The target is UPF0291 protein TherJR_2372 from Bacillota, or possibly one domain of it: MIDRDLIDRINYLAWKKKQEGLTAEEAEEQKKLRDIYLRNIRQQVKASLDALKQAQQGQHKNKEHGHGCNCHHCKN

The starting binder is this nanobody, numbered sequentially along its chain: QVQLQESGGGLVQAGGSLRLSCAVSGITVSTINNYWYRQAPGKQRELVAIITSRGGTYYADSAKGRFTISRDNTKNTVYLQMDNLKPEDTAVYYCNAPRGSDHYWGQGTQVTVSS

Co-folded model of the target and the binder:
């Protein structure tokens, strides 16, 4: 879970860059924070998609009837 | 007046451990975000770890799995536990607290990891 305090600092640096620019120190900070933030977001999105996939597989297990199945067995 | 002072650096063999301390005065440590940076000779300063006011912790790839940032509110102190140290970890380590456009820095503590 991404912490609000980290987001607030990232947003502050973005705002300052537009208003007056960043010092070299602040620009390096922004780059590092952005990398850490994006890595965390990618990991959280992956975990959420994996959990949804598992729940979806469990819910679809009880449907065994094949009305919507393929027709390649319908020869002749 | 916010002041930060690092300690706990030293010489250690590869594979060893150190714990760095950042004593904070003039503000309550749980109300600020704290960074650990490091800078090796001839290299750019690198952000290593973050602890936020809410207690969230975040790490650079070079530190992930080996370093742990924490704090002790009763001592108003932030820590960096460094395990499985490598020669590449040799640097001056700095505690930092950014607040708006102000940055509060300590003087740094030297960590040297021998092979």
């Amino acid at each position: 879970m991404i912490d609000r305090d980290l987001i607030d600092r990232i947003n502050y640096l973005a705002w300052k860059k537009k208003q007056e620019g960043l010092t070299a120190e602040e620009a390096e900070e922004q780059k590092k924070l952005r990398d850490i933030y994006l890595r965390n977001i990618r990991q959280q999105v992956k975990a959420s998609l994996d959990a949804l996939k598992q729940a979806q597989q469990g819910q679809h297990k009880n449907k065994e009837h094949g009305h919507g199945c393929n027709c390649h067995h319908c020869k002749n | 007046q916010v002041q930060l002072q690092e300690s706990g650096g030293g010489l250690v063999q590869a594979g060893g451990s150190l714990r760095l301390s950042c004593a904070v005065s003039g503000i309550t440590v749980s109300t600020i975000n704290n960074y650990w940076y490091r800078q090796a000779p001839g290299k750019q300063r690198e952000l290593v770890a973050i602890i936020t006011s809410r207690g969230g912790t975040y790490y650079a790839d070079s530190a992930k799995g080996r370093f742990t940032i924490s704090r002790d509110n009763t001592k108003n102190t932030v820590y960096l536990q460094m395990d499985n140290l490598k020669p590449e970890d040799t640097a001056v380590y700095y505690c930092n607290a950014p607040r708006g456009s102000d940055h509060y820095w300590g003087q740094g503590t030297q960590v040297t990891v021998s092979s």

All structures here are computed rather than measured, as are the changes in binding, which reflect how a prediction model scores each mutant's interface.

The first mutant is G55N/S101P. The binder's Gly55, in CDR2, only grazes the target's Asp3, while Ser101, in CDR3, hydrogen bonds through its backbone to the target's Tyr12. The pair is predicted to be damaging. Asn55 stays just as marginal, and Pro101 merely brushes the target's Tyr12, Lys16 and Glu26. Proline has no backbone NH and stiffens a loop, which may explain the missing bond, although the two mutations cannot be judged separately.

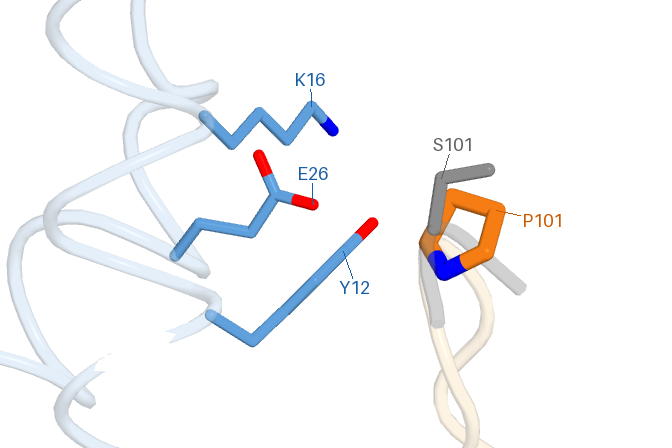
S101P beside the target's Tyr12, Lys16 and Glu26, with the old side chain gray, the new one orange and target residues blue. The close-ups each come from a single predicted structure, whose polar contacts are dashed; the description keeps to bonds found in a majority of the models.

I50V/T52H/G100V also begins from the starting design. In CDR2, Ile50 lies lightly against the target's Leu6, Leu33 and Ile36, and Thr52 hydrogen bonds to its Asp3 and packs against Asp3 and Asp5. In CDR3, the Gly100 backbone bonds to the target's Arg9. This mutant is a far poorer predicted binder, and the model cannot place it reliably. Added bulk at 52 or 100 could crowd the interface, but no single cause can be picked out.

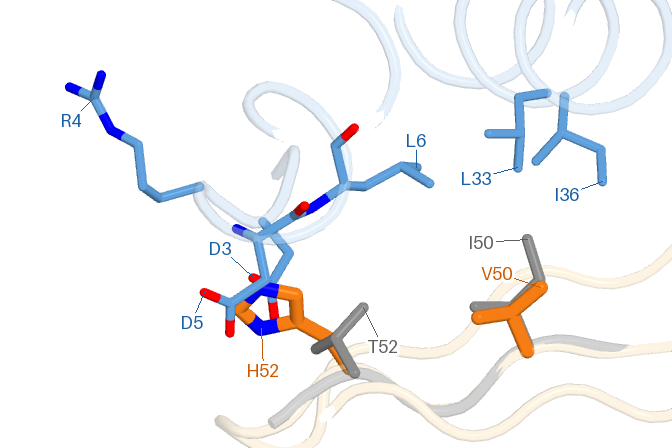
T52H and I50V overlaid on the earlier pose, with the target's Asp3, Asp5, Leu6, Leu33 and Ile36.

N33Y enlarges a CDR1 asparagine that makes only faint contact with the target's Asp5. The mutant is inferior by the score. Its docking is uncertain, so the contacts offer no explanation.

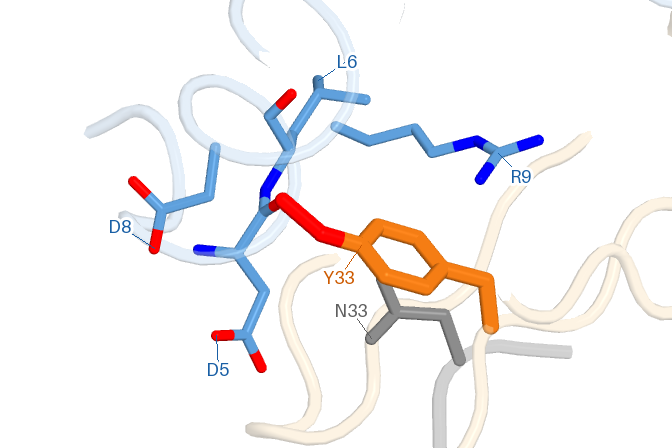
N33Y with the target's Asp5, Leu6, Asp8 and Arg9.

S101I changes only the CDR3 serine whose backbone bonds to the target's Tyr12. It is predicted to be severely damaging, and no dependable binding mode emerges. Isoleucine is bulky and nonpolar, so this loop position may prefer something small and polar.

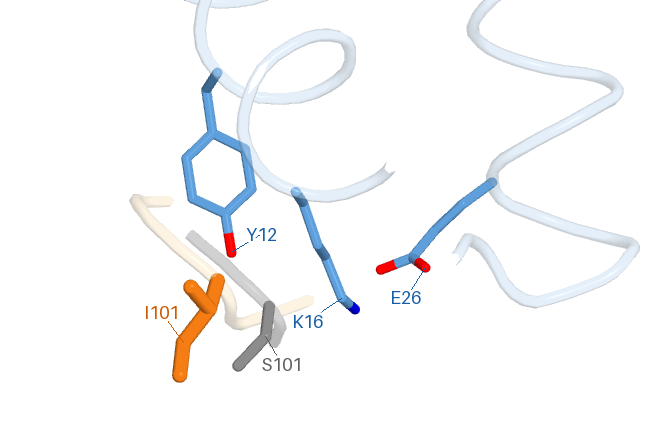
S101I overlaid on the earlier pose, near the target's Tyr12, Lys16 and Glu26.

P98T replaces a CDR3 proline that rests against the target's Arg9. This mutation is predicted to be advantageous, and the mutant becomes the best design so far. Thr98 itself hardly reaches Arg9, but the binder's Ile50 now packs on the target's Leu33, Tyr58 meets Ile2, and Ser101 gains a hydrogen bond to Tyr12. The binder's Tyr35 loses its packing on Leu33, and His103 its bond to Arg9. The benefit may come from a small resettling of the whole interface.

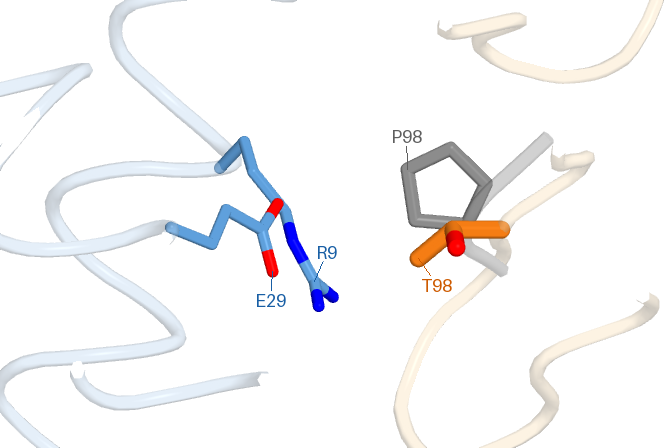
P98T with the target's Arg9 and Glu29.

On this new background comes T52A/T98R. The binder's Thr52 hydrogen bonds to the target's Asp3 and packs against Asp3, Asp5 and Leu6, while Thr98 skims Arg9. By the score the mutant is greatly inferior, and it has no trustworthy pose. Alanine lacks the hydroxyl for bonding to Asp3, and Arg98 would bring a positive charge near the target's Arg9. Either could be responsible.

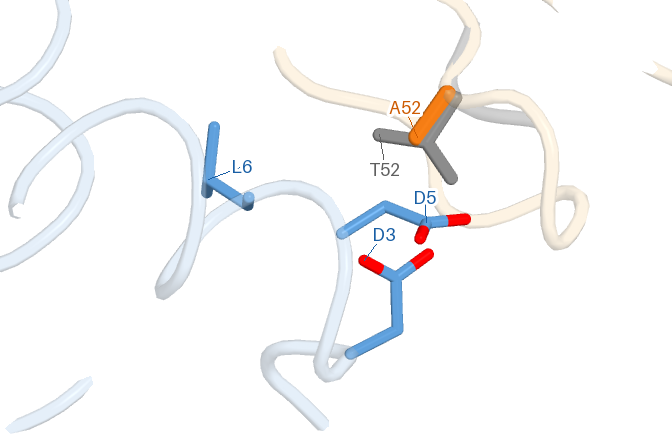
T52A overlaid on the earlier pose, with the target's Asp3, Asp5 and Leu6.

T52A/G100Q/H103K combines the same CDR2 mutation with two in CDR3. There the Gly100 backbone bonds to the target's Arg9, and His103 packs against and hydrogen bonds to its Glu26. The result is a much poorer predicted binder that the model cannot dock with confidence. Every mutant lacking Thr52 has fared badly, which suggests that it matters, though it has never been changed alone.

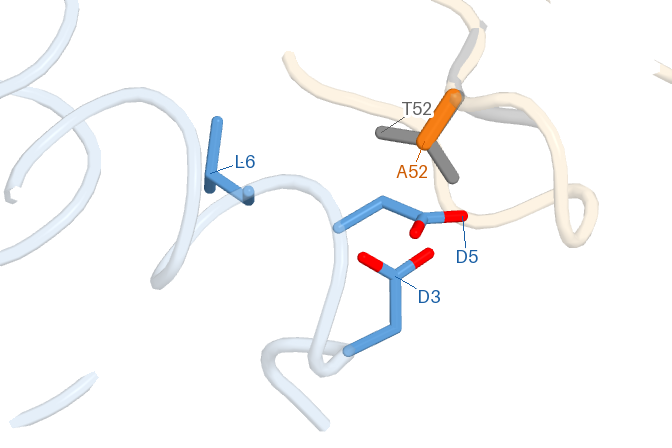
T52A from the triple mutant, overlaid on the earlier pose near the target's Asp3, Asp5 and Leu6.

R54K alters a CDR2 arginine that packs on the target's Arg4 and Asp5, holding Asp5 with both a salt bridge and a backbone hydrogen bond. The mutation is predicted to be highly damaging, and the pose becomes unreliable. Lysine keeps the charge but lacks arginine's flat, multi-donor tip, which may matter when few neighbors help to hold Asp5.

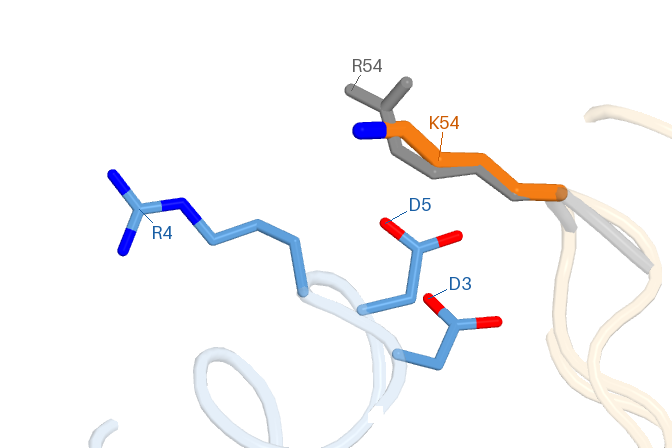
R54K with the target's Asp3, Arg4 and Asp5.

Y59F/G100S changes two binder residues that hydrogen bond through their backbones, Tyr59 of CDR2 to the target's Arg39 and Gly100 of CDR3 to its Arg9. This mutant is far inferior by the score, with no convincing placement. Both bonds could in principle survive a new side chain. Glycine's freedom to bend the loop may be what is missed, but an effect of Phe59 cannot be excluded.

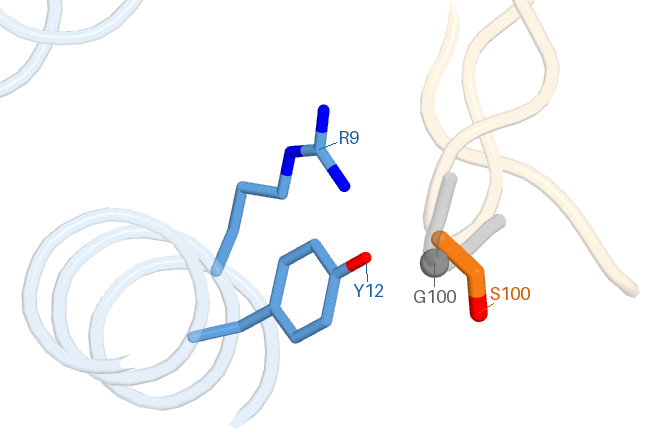
G100S with the target's Arg9 and Tyr12.

T28A/N33Y/R54K joins two earlier mutations with another in CDR1. The binder's Thr28 has no stable contact, Asn33 grazes the target's Asp5 and Arg9, and Arg54 forms its salt bridge with Asp5. The combination is predicted to be tolerated, scoring about level with the P98T design, which is retained. Ala28 remains out of contact. Tyr33 packs on Asp5 and Arg9 and hydrogen bonds to both the side chain and backbone of Asp5, while Lys54 keeps the backbone bond but loses the salt bridge. The tyrosine plausibly compensates for the lysine, although each was damaging when tried singly.

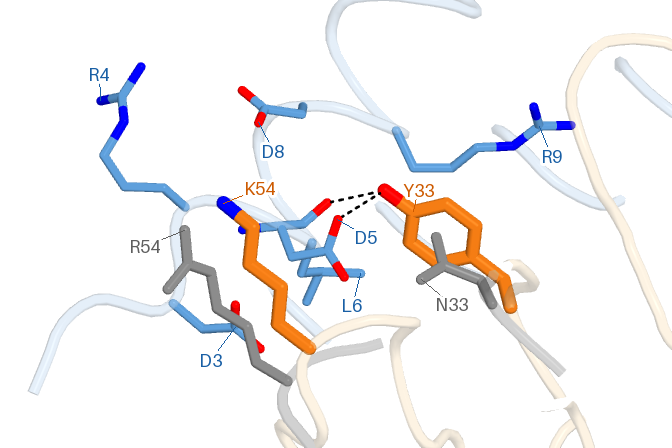
R54K and N33Y with the target's Asp3, Asp5, Asp8 and Arg9.

In S53I/G100Q, the binder gives up a CDR2 serine at the edge of the target's Asp5 and the glycine bonded to Arg9. The mutant is a poorer predicted binder. Ile53 packs on Asp5, and Gln100 keeps the backbone bond while reaching the target's Tyr12, but the binder's Tyr58 leaves Ile2. Added contact is evidently not enough. A nonpolar group against a carboxylate may be a poor match, or the loop may again miss its glycine.

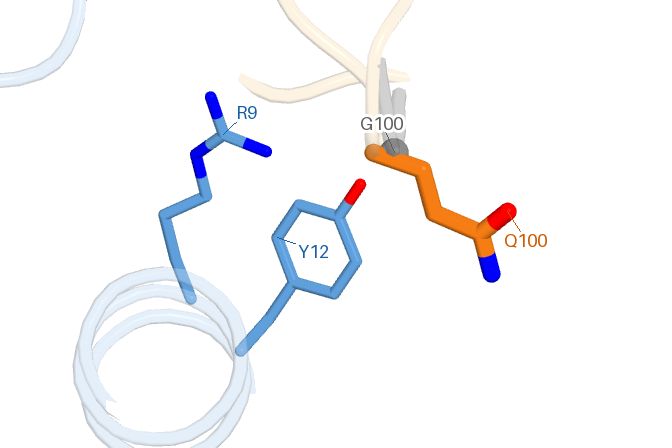
G100Q with the target's Arg9 and Tyr12.

R54Y/T98I replaces the binder's arginine paired with the target's Asp5 and its threonine that skims Arg9. The mutations are predicted to be very damaging, leaving the binding mode unresolved. Removing a positive charge beside an aspartate is one plausible cost, but Ile98 may contribute too.

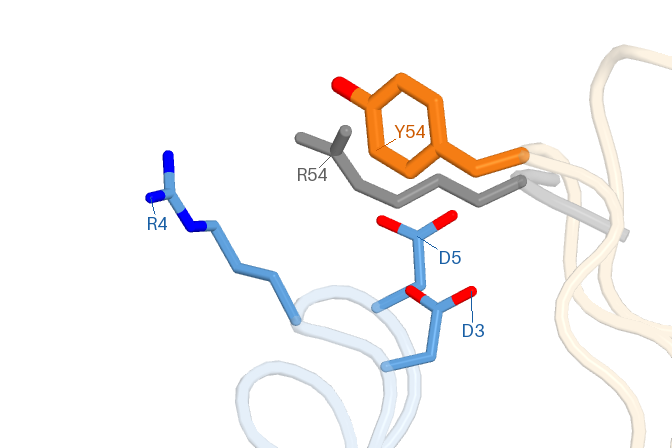
R54Y with the target's Asp3, Arg4 and Asp5.

R99Y changes a CDR3 arginine with no consistent target contact. The mutant is much inferior by the score and cannot be positioned reliably. No lost contact accounts for this, so any effect is probably indirect, perhaps through the shape of the loop.

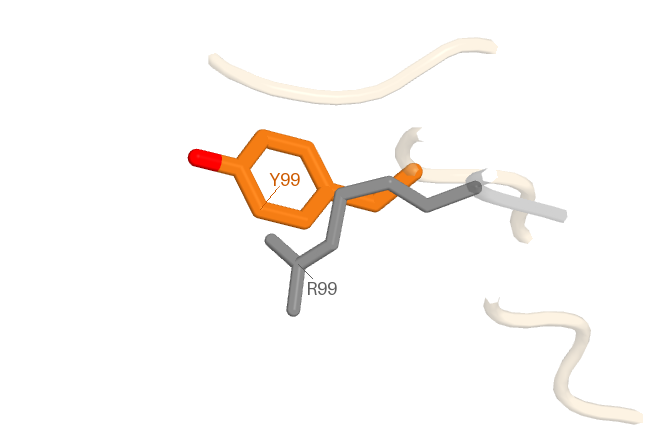
R99Y, with no target residue close enough to be drawn.

N33Y/S53R/Y58H spans CDR1 and CDR2. The binder's Asn33 lightly touches the target's Asp5 and Arg9, and Ser53 brushes Asp5. Tyr58 hydrogen bonds to the backbone of the target's Met1 and Asp3 and packs on Ile2, Asp3, Leu6 and Ile36. This mutant is a better predicted binder and takes over as the best design so far, keeping Thr98.

Tyr33 packs on Asp5 and Arg9 and bonds to the Asp5 backbone. Arg53 forms salt bridges with the target's Asp5 and Asp8, plus a backbone bond to Asp5. The smaller His58 releases Met1 and Ile2 but still bonds to Asp3 and packs on Asp3, Leu6 and Ile36. A positive charge facing two aspartates is an appealing explanation, though the gain belongs to the three mutations together.

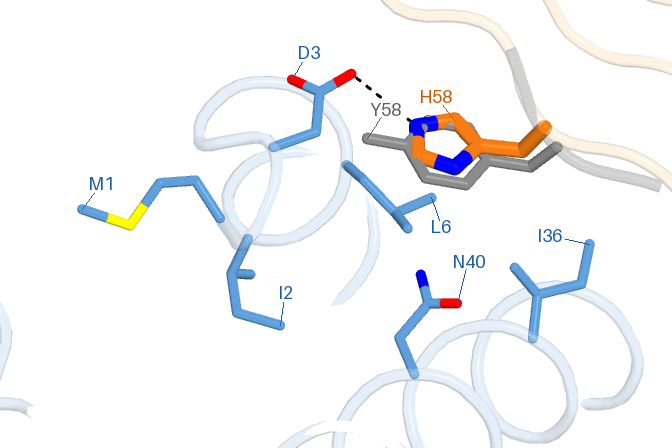
Y58H with the target's Met1, Ile2, Asp3, Leu6 and Ile36.

R53N/S101Y exchanges the binder's new arginine, paired with the target's Asp5 and Asp8, and the serine whose backbone bonds to Tyr12. It is predicted to be strongly damaging. Asn53 has only a glancing contact with Asp5, and the salt bridges are gone. Tyr101 packs on the target's Tyr12 and Lys16 and hydrogen bonds to Glu20, yet this does not rescue the mutant. The result fits a useful charge at 53, a preference for serine at 101, or both.

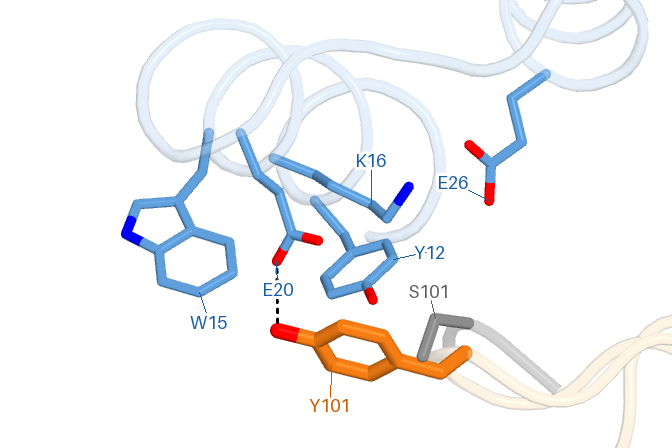
S101Y with the target's Tyr12, Trp15, Lys16, Glu20 and Glu26.

T98P/R99Y restores the original CDR3 proline and changes its neighbor. Beforehand, the binder's Thr98 grazes the target's Arg9 and Glu29, and Arg99 makes no lasting contact. The mutant is superior by the score and is carried forward. Pro98 packs on Arg9 and Glu29, while Tyr99 stays off the interface. The binder's Tyr35 regains the target's Leu33, and framework Arg45 engages Glu28 and Lys32. Meanwhile, Thr52 loses its bond to Asp3, Gly100 its bond to Arg9, and His58 its packing on Ile36. Since each mutation reverses an earlier verdict, their value probably depends on each other or on the remodeled CDR1 and CDR2.

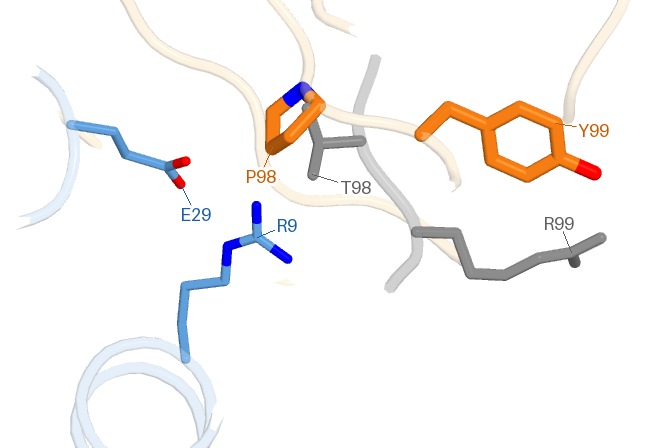
T98P and R99Y with the target's Arg9 and Glu29.

This last mutant is the best overall. It differs from the start by N33Y/S53R/Y58H/R99Y and is a far better predicted binder, although its modeled interface is only moderately confident.

Its sequence is: QVQLQESGGGLVQAGGSLRLSCAVSGITVSTIYNYWYRQAPGKQRELVAIITRRGGTHYADSAKGRFTISRDNTKNTVYLQMDNLKPEDTAVYYCNAPYGSDHYWGQGTQVTVSS

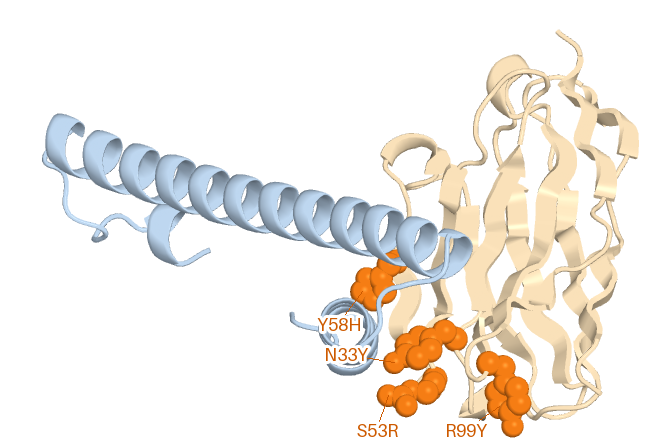
The final complex, with the target pale blue, the binder pale orange and side chains that differ from the start as orange spheres.

For this target, the predictions favor a binder that surrounds the acidic patch of Asp3, Asp5 and Asp8 with positive charge and hydrogen bonding groups. Arginine at binder position 53 pairs with Asp5 and Asp8, supported by Arg54, a compact Thr52, His58 at Asp3, and the Tyr33 ring against Asp5 and Arg9. The target's Leu33 and Ile36 are covered by hydrophobic side chains, the binder's Tyr35, Leu47 and Ile50. Around these, the binder's Arg45 and Asp61 offer opposite charges to the target's Glu28 and Arg39, while Tyr35 and His103 hydrogen bond to Glu29, and Trp105 to Glu25. Most of these surrounding positions were never varied, so their roles rest on the modeled structure.

In CDR3, the predictions favor keeping Gly100 and a small, polar Ser101, with proline or threonine at 98 according to context. They disfavor bulky replacements at 101, and mutants that replace Thr52 or Gly100 or remove the charge at 53 or 54, although most of that evidence comes from combined mutations. The tyrosines at 33 and 99 are favored only in combination, so a mutation's predicted value on this target is best judged together with its neighbors.